# A nanobody against HisH: recognition by CDR2 and CDR3

The target was bacterial HisH, the glutaminase subunit of imidazole glycerol phosphate synthase, and the binder was a nanobody (VHH). Nothing was measured at the bench: every structure and outcome described here came from a structure prediction model.

Target sequence: MRGDIVVVNYHKGNLQSVVRGVNAAGGHAFASDEPADIDRAAAVILPGVGAFEDAMAYMRQSGQADAIVGRIGAGVPFLGICLGLHLLFQRGAERSAGHRGNGEWVGGLGVLEGSVARLESSRLKVPHVGWDQAHLTEHGRRCPLFVDVPEGANVYFTHSYATTDDIDGGIVAATTHYACSFASGVWKDNVFGVQFHPEKSSHAGMRILSNFVNVARG

Starting design: QVQLQESGGGLVQAGGSLKLSCTASGLTFSSHAVGWFRQIARKKREFVASIYPRGGVTNYLDSVKGRFIISRDDAKNTLYLQMNSLKPEDTAVYYCAAPSGPGLLELPGNVGYWGQGTQVTVSS

A model of the two together, with the target as the first chain:
């Protein structure tokens, strides 16, 4: 009963790799699209790929958004992975493919202050794809998620969007530089987020998932 | 069009109690994270309490925890704040608040709708 970790299914993303990674790390994880399962979860993981706007539309309509915010408010451990990190913020710039809009922000889950916008570079390719270093901040060296994760650990990225400078610097646990400097890890109270994919990041990624399992156990 | 209306403020002696109410049109309280803020004279509005949909999770400003109780009546679409053991420093205009989307109500910028406010004055 205790230690059940819900991997949120908003009908996008690589859910099986996350579920398998958490279970290999000693957790008890299952994927669910049901808000009621989120309401009962001992910990929650929000994974994902795809467009910010699509994910938010689904999660609002399904009741998942309210369930997630409620569990976070109750102090339940939460991990956002890639798009799941972006969705924690107040707003994001990524719209649905083919969306007829005027360039306005899309409202996020509103758990963390600030915005997520597209990486811009005239020199480097976007999306940022491949292995790159996660550099721990002073805050990150204290973060339970990064216990026994070495400074500069190589982790796997695949993303076109990242946090902007309007986020609270005090939550930044790790930074990475690609086109600009962005938060590759964040931590505030019971809320964790990473830009990279720990389920695809070999030894360092498995350590991070194991650390989250330990947080979920209390 | 969302409209929030507070009532129940007034003058009370220290140690006393008041119960604030907030009614809504255009918004269903049971479907949203909703709550109370207060504005002490010459200061910014500060978060007081919130109640979330699904499971009724509540959060409180530390200085009111144990003295204030937030609740809602879904049948009447009414939000309440029971304020007990009142202190002079609780003197403020109290506002009902609701977000325009999901989110932690206490996070700056997440409030989308405010009531008009009701004055609470606690005399020593």
């Amino acid at each position: 009963m205790r230690g059940d970790i819900v991997v949120v299914n908003y009908h996008k993303g690589n859910l099986q790799s996350v579920v398998r990674g958490v279970n290999a790390a000693g957790g008890h994880a299952f994927a669910s699209d049901e808000p009621a399962d989120i309401d009962r979860a001992a910990a929650v993981i929000l994974p994902g790929v795809g467009a910010f706007e699509d994910a938010m539309a689904y999660m609002r309509q399904s009741g998942q958004a309210d369930a997630i915010v409620g569990r976070i408010g109750a102090g339940v451990p939460f991990l956002g992975i890639c798009l799941g990190l972006h969705l924690l913020f107040q707003r994001g710039a990524e719209r649905s493919a083919g969306h007829r809009g005027n360039g306005e922000w899309v409202g996020g889950l509103g758990v963390l202050e600030g915005s997520v916008a597209r990486l811009e570079s005239s020199r480097l390719k976007v999306p940022h794809v491949g292995w790159d270093q996660a550099h721990l901040t002073e805050h990150g060296r204290r973060c339970p998620l990064f216990v026994d994760v070495p400074e500069g650990a190589n982790v796997y990225f695949t993303h076109s969007y990242a946090t902007t400078d309007d986020i609270d610097g005090g939550i930044v646990a790790a930074t990475t530089h690609y086109a600009c400097s962005f938060a590759s890890g964040v931590w505030k109270d019971n809320v964790f987020g990473v830009q990279f994919h720990p389920e695809k990041s070999s030894h360092a990624g498995m350590r991070i998932l194991s650390n989250f399992v330990n947080v979920a156990r209390g | 069009q969302v409209q929030l209306q507070e009532s129940g403020g007034g003058l009370v002696q220290a140690g006393g109690s008041l119960k604030l109410s907030c009614t809504a049109s255009g918004l269903t309280f049971s479907s949203h994270a909703v709550g109370w803020f207060r504005q002490i004279a010459r200061k910014k509005r500060e978060f007081v309490a919130s109640i979330y949909p699904r499971g009724g999770v509540t959060n409180y400003l530390d200085s009111v925890k144990g003295r204030f109780i937030i609740s809602r009546d879904d049948a009447k679409n009414t939000l309440y704040l029971q304020m007990n053991s009142l202190k002079p420093e609780d003197t403020a205009v109290y506002y009902c608040a609701a977000p325009s989307g999901p989110g932690l109500l206490e996070l700056p910028g997440n409030v989308g709708y405010w009531g008009q406010g009701t004055q609470v004055t606690v005399s020593s």

Residues are numbered sequentially along each chain, not by an antibody scheme. The starting design sat on the target through CDR2 and CDR3. CDR2 faced a helical surface, where Tyr52 lay against the target's Val69, Val57 against its Ala74, and Arg54 formed a salt bridge with its Asp39. In CDR3, Pro102 touched the target's Arg60 and Ala65, while the backbones of Gly103 and Leu104 were hydrogen-bonded to a target loop at Leu109 and Gly110. The binder's Leu104 and Leu107 rested on that loop's Val111 and Leu112, and its Asn110 added hydrogen bonds nearby.

Each variant was built from and compared with the best design so far, called the reference, which was initially the starting design.

## Asparagine 110 to methionine

Asn110 in CDR3 was hydrogen-bonded to the target's Gln90 and to the backbone of its Gly110. With methionine in its place, the nanobody was predicted to bind far more weakly, and no reliable complex emerged. Methionine lacks the donor and acceptor groups of an amide, so the mutation probably removed a polar anchor.

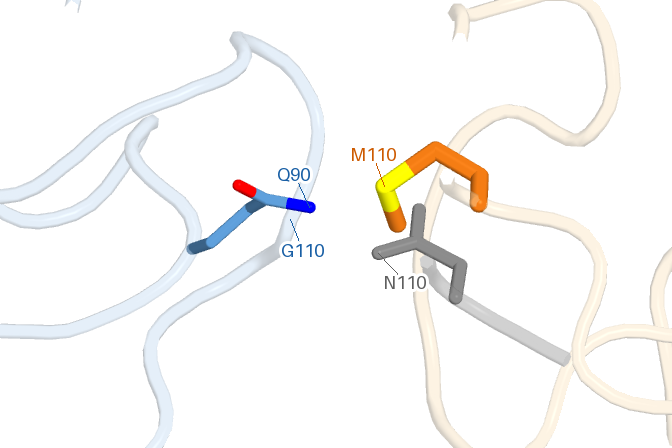
Asparagine 110 to methionine, with the old side chain in gray, the new one in orange, and the target's Gln90 and Gly110 in blue. Dashes in these pictures mark polar contacts in a single prediction; the text goes by what most predictions agree on, which may be fewer bonds.

## Proline 108 to serine

Serine replaced Pro108, a CDR3 residue with no consistent target contact in the reference. The variant ranked far lower, and its placement on the target was uncertain. Lost contacts did not explain this, but proline restricts the backbone and may have held the loop in shape.

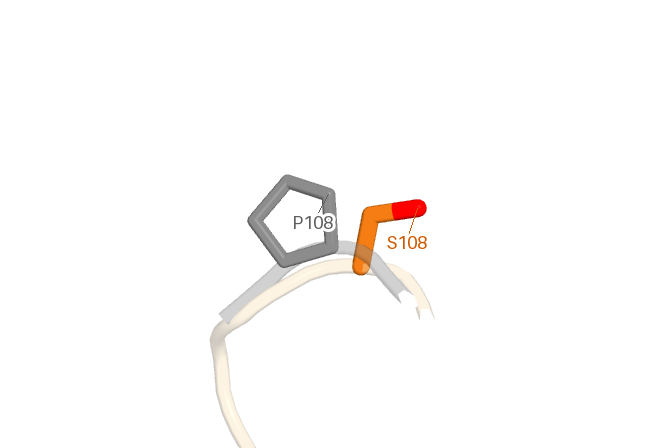
Proline 108 to serine, with no target residue near enough to be drawn.

## Asparagine 110 to tyrosine

The binder's Asn110, partner of the target's Gln90 and Gly110, was next changed to tyrosine. This variant ranked far below the reference and gave no dependable binding geometry. Tyrosine can form hydrogen bonds, but its hydroxyl lies at the far end of a bulky ring. Together with the methionine result, this suggested a need for a short polar side chain.

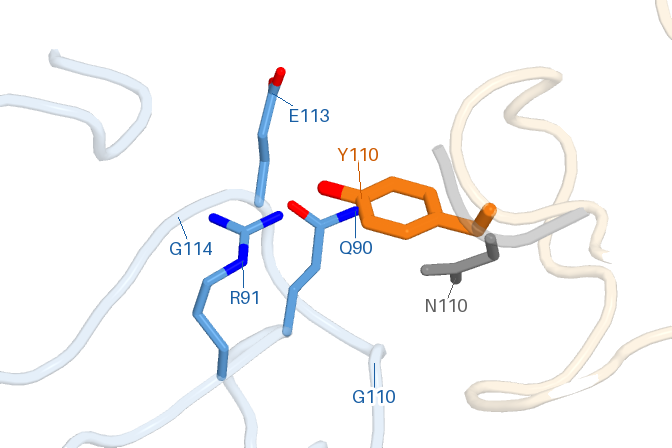
Asparagine 110 to tyrosine, laid onto the reference pose near the target's Gln90, Arg91, Gly110 and Glu113.

## Glycine 103 to threonine

Threonine was introduced at Gly103, where the CDR3 backbone was hydrogen-bonded to that of the target's Leu109. Predicted binding was weaker, and the model could not place the nanobody with confidence. Backbone pairing brings chains close together, and a branched side chain may have obstructed that approach.

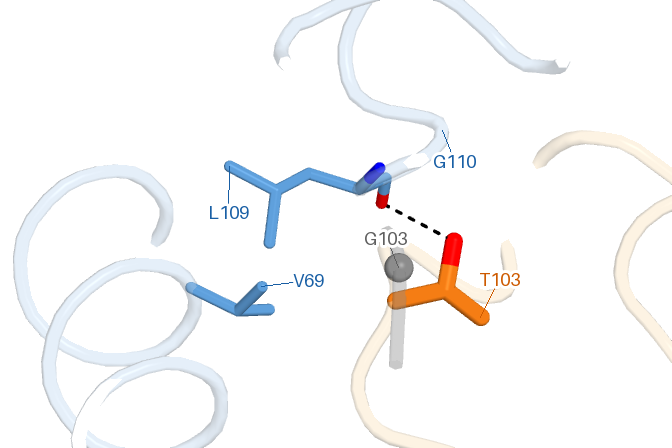
Glycine 103 to threonine beside the target's Val69, Leu109 and Gly110.

## Glycine 103 to aspartate

The same glycine, paired with the target's Leu109, became aspartate. The variant ranked far lower, with no well-defined pose. Both substitutions were consistent with a shortage of room, or with a backbone shape that favors glycine. Aspartate may have added the cost of partly burying a charge.

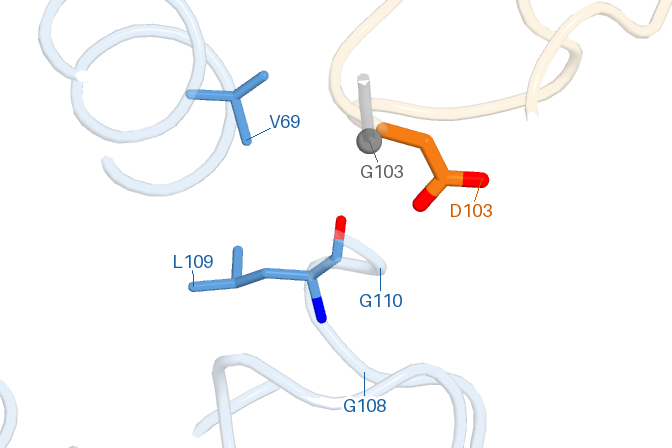
Glycine 103 to aspartate with the target's Val69, Gly108, Leu109 and Gly110.

## Arginine 54 to tyrosine

Arg54 in CDR2 lay against the target's Asp39, Asp66 and Ala67, forming a salt bridge with Asp39. The tyrosine variant was predicted to bind far more weakly, and its contacts could not be assigned reliably. A neutral ring was probably a poor substitute for a flexible, positively charged side chain in this acidic patch.

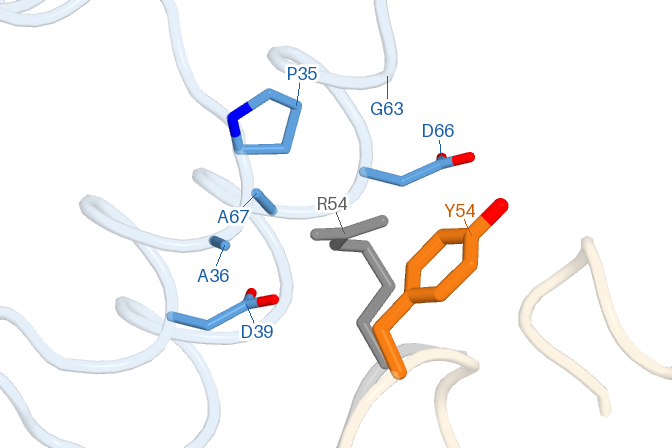
Arginine 54 to tyrosine, overlaid on the reference pose near the target's Asp39, Asp66 and Ala67.

## Leucine 107 to arginine

Leu107 in CDR3, which rested on the target's Leu112, was mutated to arginine. The result ranked far lower, and no convincing arrangement of the chains was found. Leucine against leucine shields nonpolar surface from water, whereas arginine is longer and strongly hydrated, so both its size and its charge may have counted against it.

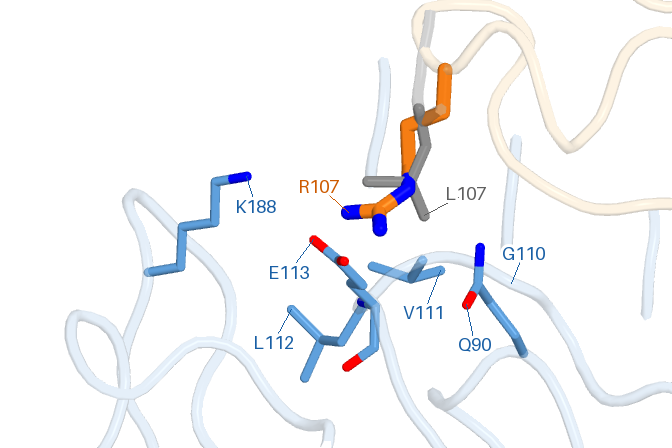
Leucine 107 to arginine among the target's Gln90, Val111, Leu112, Glu113 and Lys188.

## Asparagine 59 to arginine

Asn59 in CDR2, which only grazed the target's Gly73, was mutated to arginine. The variant was predicted to bind far more tightly and became the reference. Arg59 lay against Gly73 and formed a hydrogen bond to its backbone, and the binder's Val57 also gained contact with that glycine. Gly73 sits near the end of a target helix, where backbone carbonyls are often free to accept hydrogen bonds. Arginine probably supplied the reach that asparagine lacked.

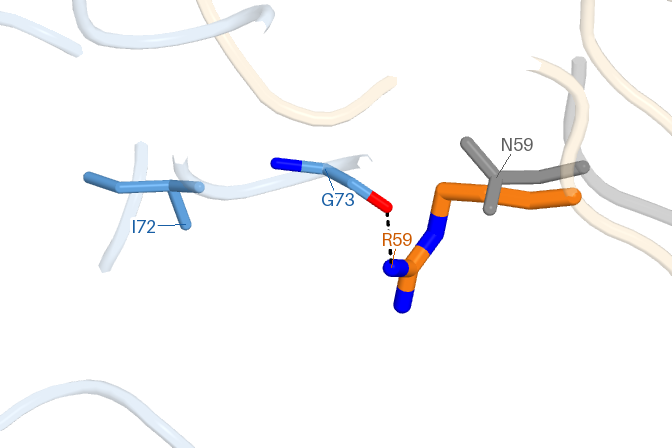
Asparagine 59 to arginine next to the target's Ile72 and Gly73.

## Glycine 101 to phenylalanine

With Arg59 carried forward, phenylalanine replaced Gly101, a CDR3 residue without a stable target contact. The variant ranked lower. The ring only brushed the target's Arg60, while the binder lost the packing of Arg54 against target Asp39 and the backbone hydrogen bond from Gly103 to target Leu109. The added bulk seemed to disturb the interface while offering little in return.

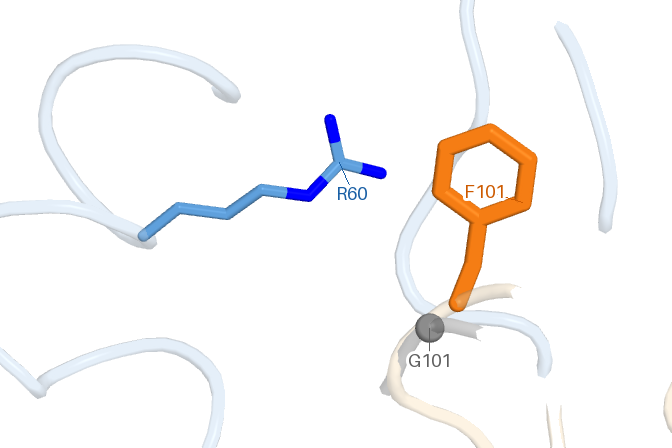
Glycine 101 to phenylalanine near the target's Arg60.

## Proline 99 to leucine

Pro99, near the base of CDR3 and not in regular contact with the target, was changed to leucine. This nanobody was predicted to bind more weakly. Leucine found no lasting contact either, and the binder's Arg54 no longer packed against the target's Asp39. The effect was presumably indirect, perhaps a loosening of CDR3 that altered how the nanobody sat.

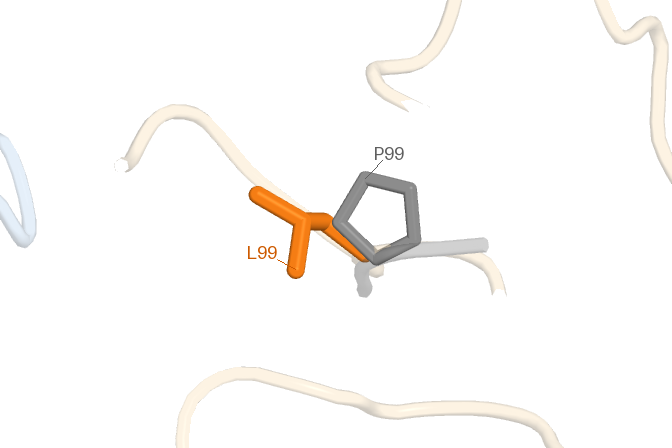
Proline 99 to leucine, with no target residue within drawing distance.

## Leucine 107 to tryptophan

In the current reference, the binder's Leu107 touched the target's Gln90, Val111, Leu112 and Glu113. A tryptophan here ranked far lower and left the pose unresolved. Hydrophobic character alone was apparently insufficient. Tryptophan and arginine are both larger than leucine, which pointed to limited space at this site.

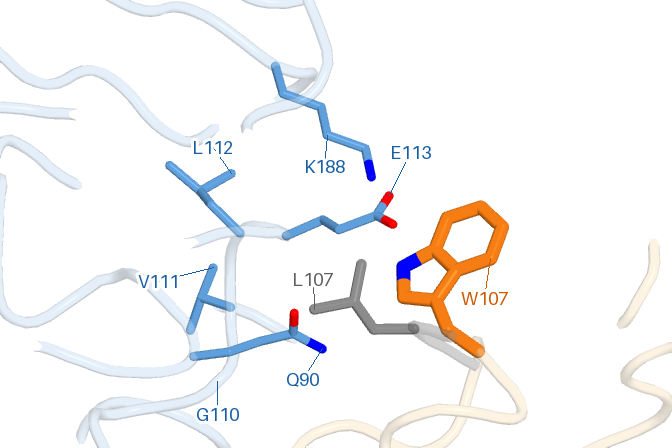
Leucine 107 to tryptophan, laid onto the reference pose by the target's Gln90, Val111, Leu112 and Glu113.

## Tyrosine 52 to tryptophan

Tryptophan was also tried at Tyr52 in CDR2, whose ring lay across the target's Val69 and Gly70. Binding was predicted to be far weaker, and the modelled complex was too uncertain to interpret. Glycine leaves a shallow patch on a helix where a ring can settle, and the broader indole may not have fitted it.

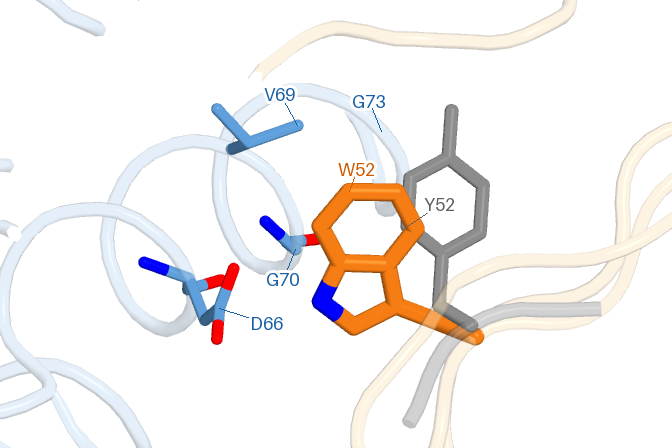
Tyrosine 52 to tryptophan, overlaid on the reference pose with the target's Asp66, Val69, Gly70 and Gly73.

## Arginine 54 to tyrosine in the Arg59 background

This mutation was repeated on the newer reference, where Arg54 still touched the target's Asp66 and Ala67 and formed a salt bridge with its Asp39. Once again the variant ranked far lower and lacked a trustworthy pose. The arginine at binder position 59 evidently could not compensate, probably because it served a different part of the surface.

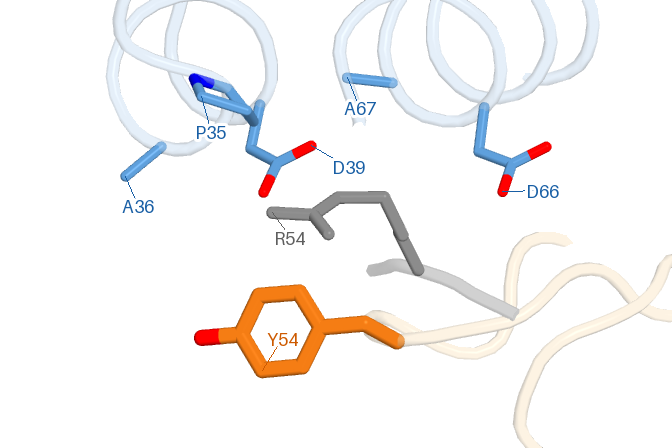
Arginine 54 to tyrosine, laid onto the Arg59 reference pose near the target's Asp39, Asp66 and Ala67.

## Valine 57 to alanine

Val57 in CDR2, in contact with the target's Gly73 and Ala74, was shortened to alanine. The variant ranked higher and became the reference. Ala57 touched only Ala74, but the binder's Pro53 now settled against the target's Asp66, Val69 and Gly70. In exchange, binder Arg59 lost its packing against target Gly73, as did binder Leu107 against target Gln90 and Glu113. The smaller side chain may have let CDR2 tilt closer to the helix.

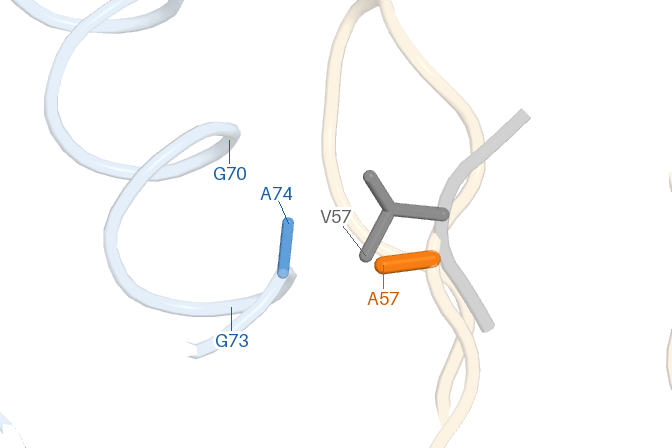
Valine 57 to alanine beside the target's Gly70, Gly73 and Ala74.

## Glycine 101 to tyrosine

In the reference carrying Ala57 and Arg59, the binder's Gly101 still had no persistent target contact. Changing it to tyrosine gave a variant predicted to bind far more weakly. The ring merely skimmed the target's Arg60 and Gly108. The binder's Leu104 gained contact with target Ile72, but its Pro53 came away from target Asp66, Val69 and Gly70. As with phenylalanine, a large ring here appeared to unsettle contacts as far away as CDR2.

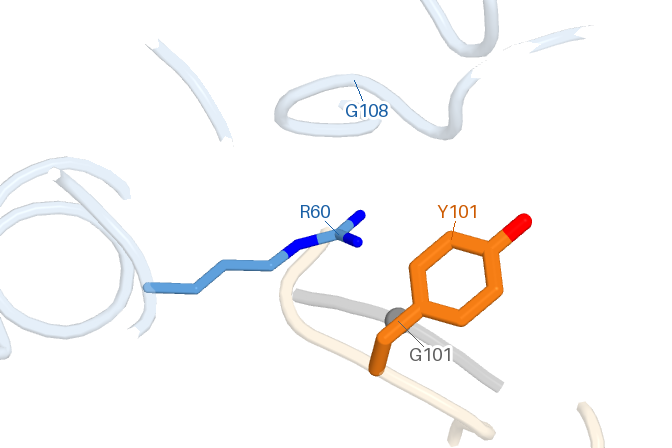
Glycine 101 to tyrosine near the target's Arg60 and Gly108.

## The final design

The best design combined asparagine 59 to arginine with valine 57 to alanine. It ranked far higher than the starting design, and its interface was predicted with confidence.

Final sequence: QVQLQESGGGLVQAGGSLKLSCTASGLTFSSHAVGWFRQIARKKREFVASIYPRGGATRYLDSVKGRFIISRDDAKNTLYLQMNSLKPEDTAVYYCAAPSGPGLLELPGNVGYWGQGTQVTVSS

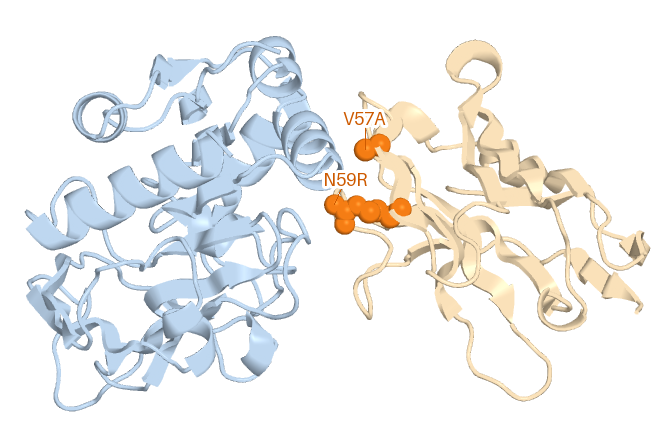
The final complex, with the target in pale blue, the binder in pale orange, and the binder's Ala57 and Arg59 side chains as orange spheres.

## What this target wants from a binder

On the helical surface, the predictions favored a close-fitting CDR2. Position 54 called for a positive charge, with arginine forming salt bridges to the target's Asp39 and Asp66 in the final model. The binder's Tyr52 and Pro53 covered the helix around target Val69. Near the end of that helix, a small side chain was preferred at binder position 57 and a long hydrogen-bond donor at 59, although Arg59 was not among the steady contacts of the final model and its exact role remained uncertain.

Along the target loop from Leu109 to Glu113, the predictions favored the original CDR3: Gly103 and Leu104 for backbone pairing, a medium-sized hydrophobic side chain at 107, and a short amide at 110. The binder's Pro102 and Pro108 completed the fit, the latter ultimately touching target Glu113 and hydrogen-bonding through its backbone to target Gln90.

The predictions argued against removing the charge at binder position 54, enlarging the side chains at 52, 103, 107 or 110, and placing an aromatic ring at 101. They also disfavored replacing Pro99 or Pro108, which suggested that a residue can matter through loop shape even when it has no steady contact with the target.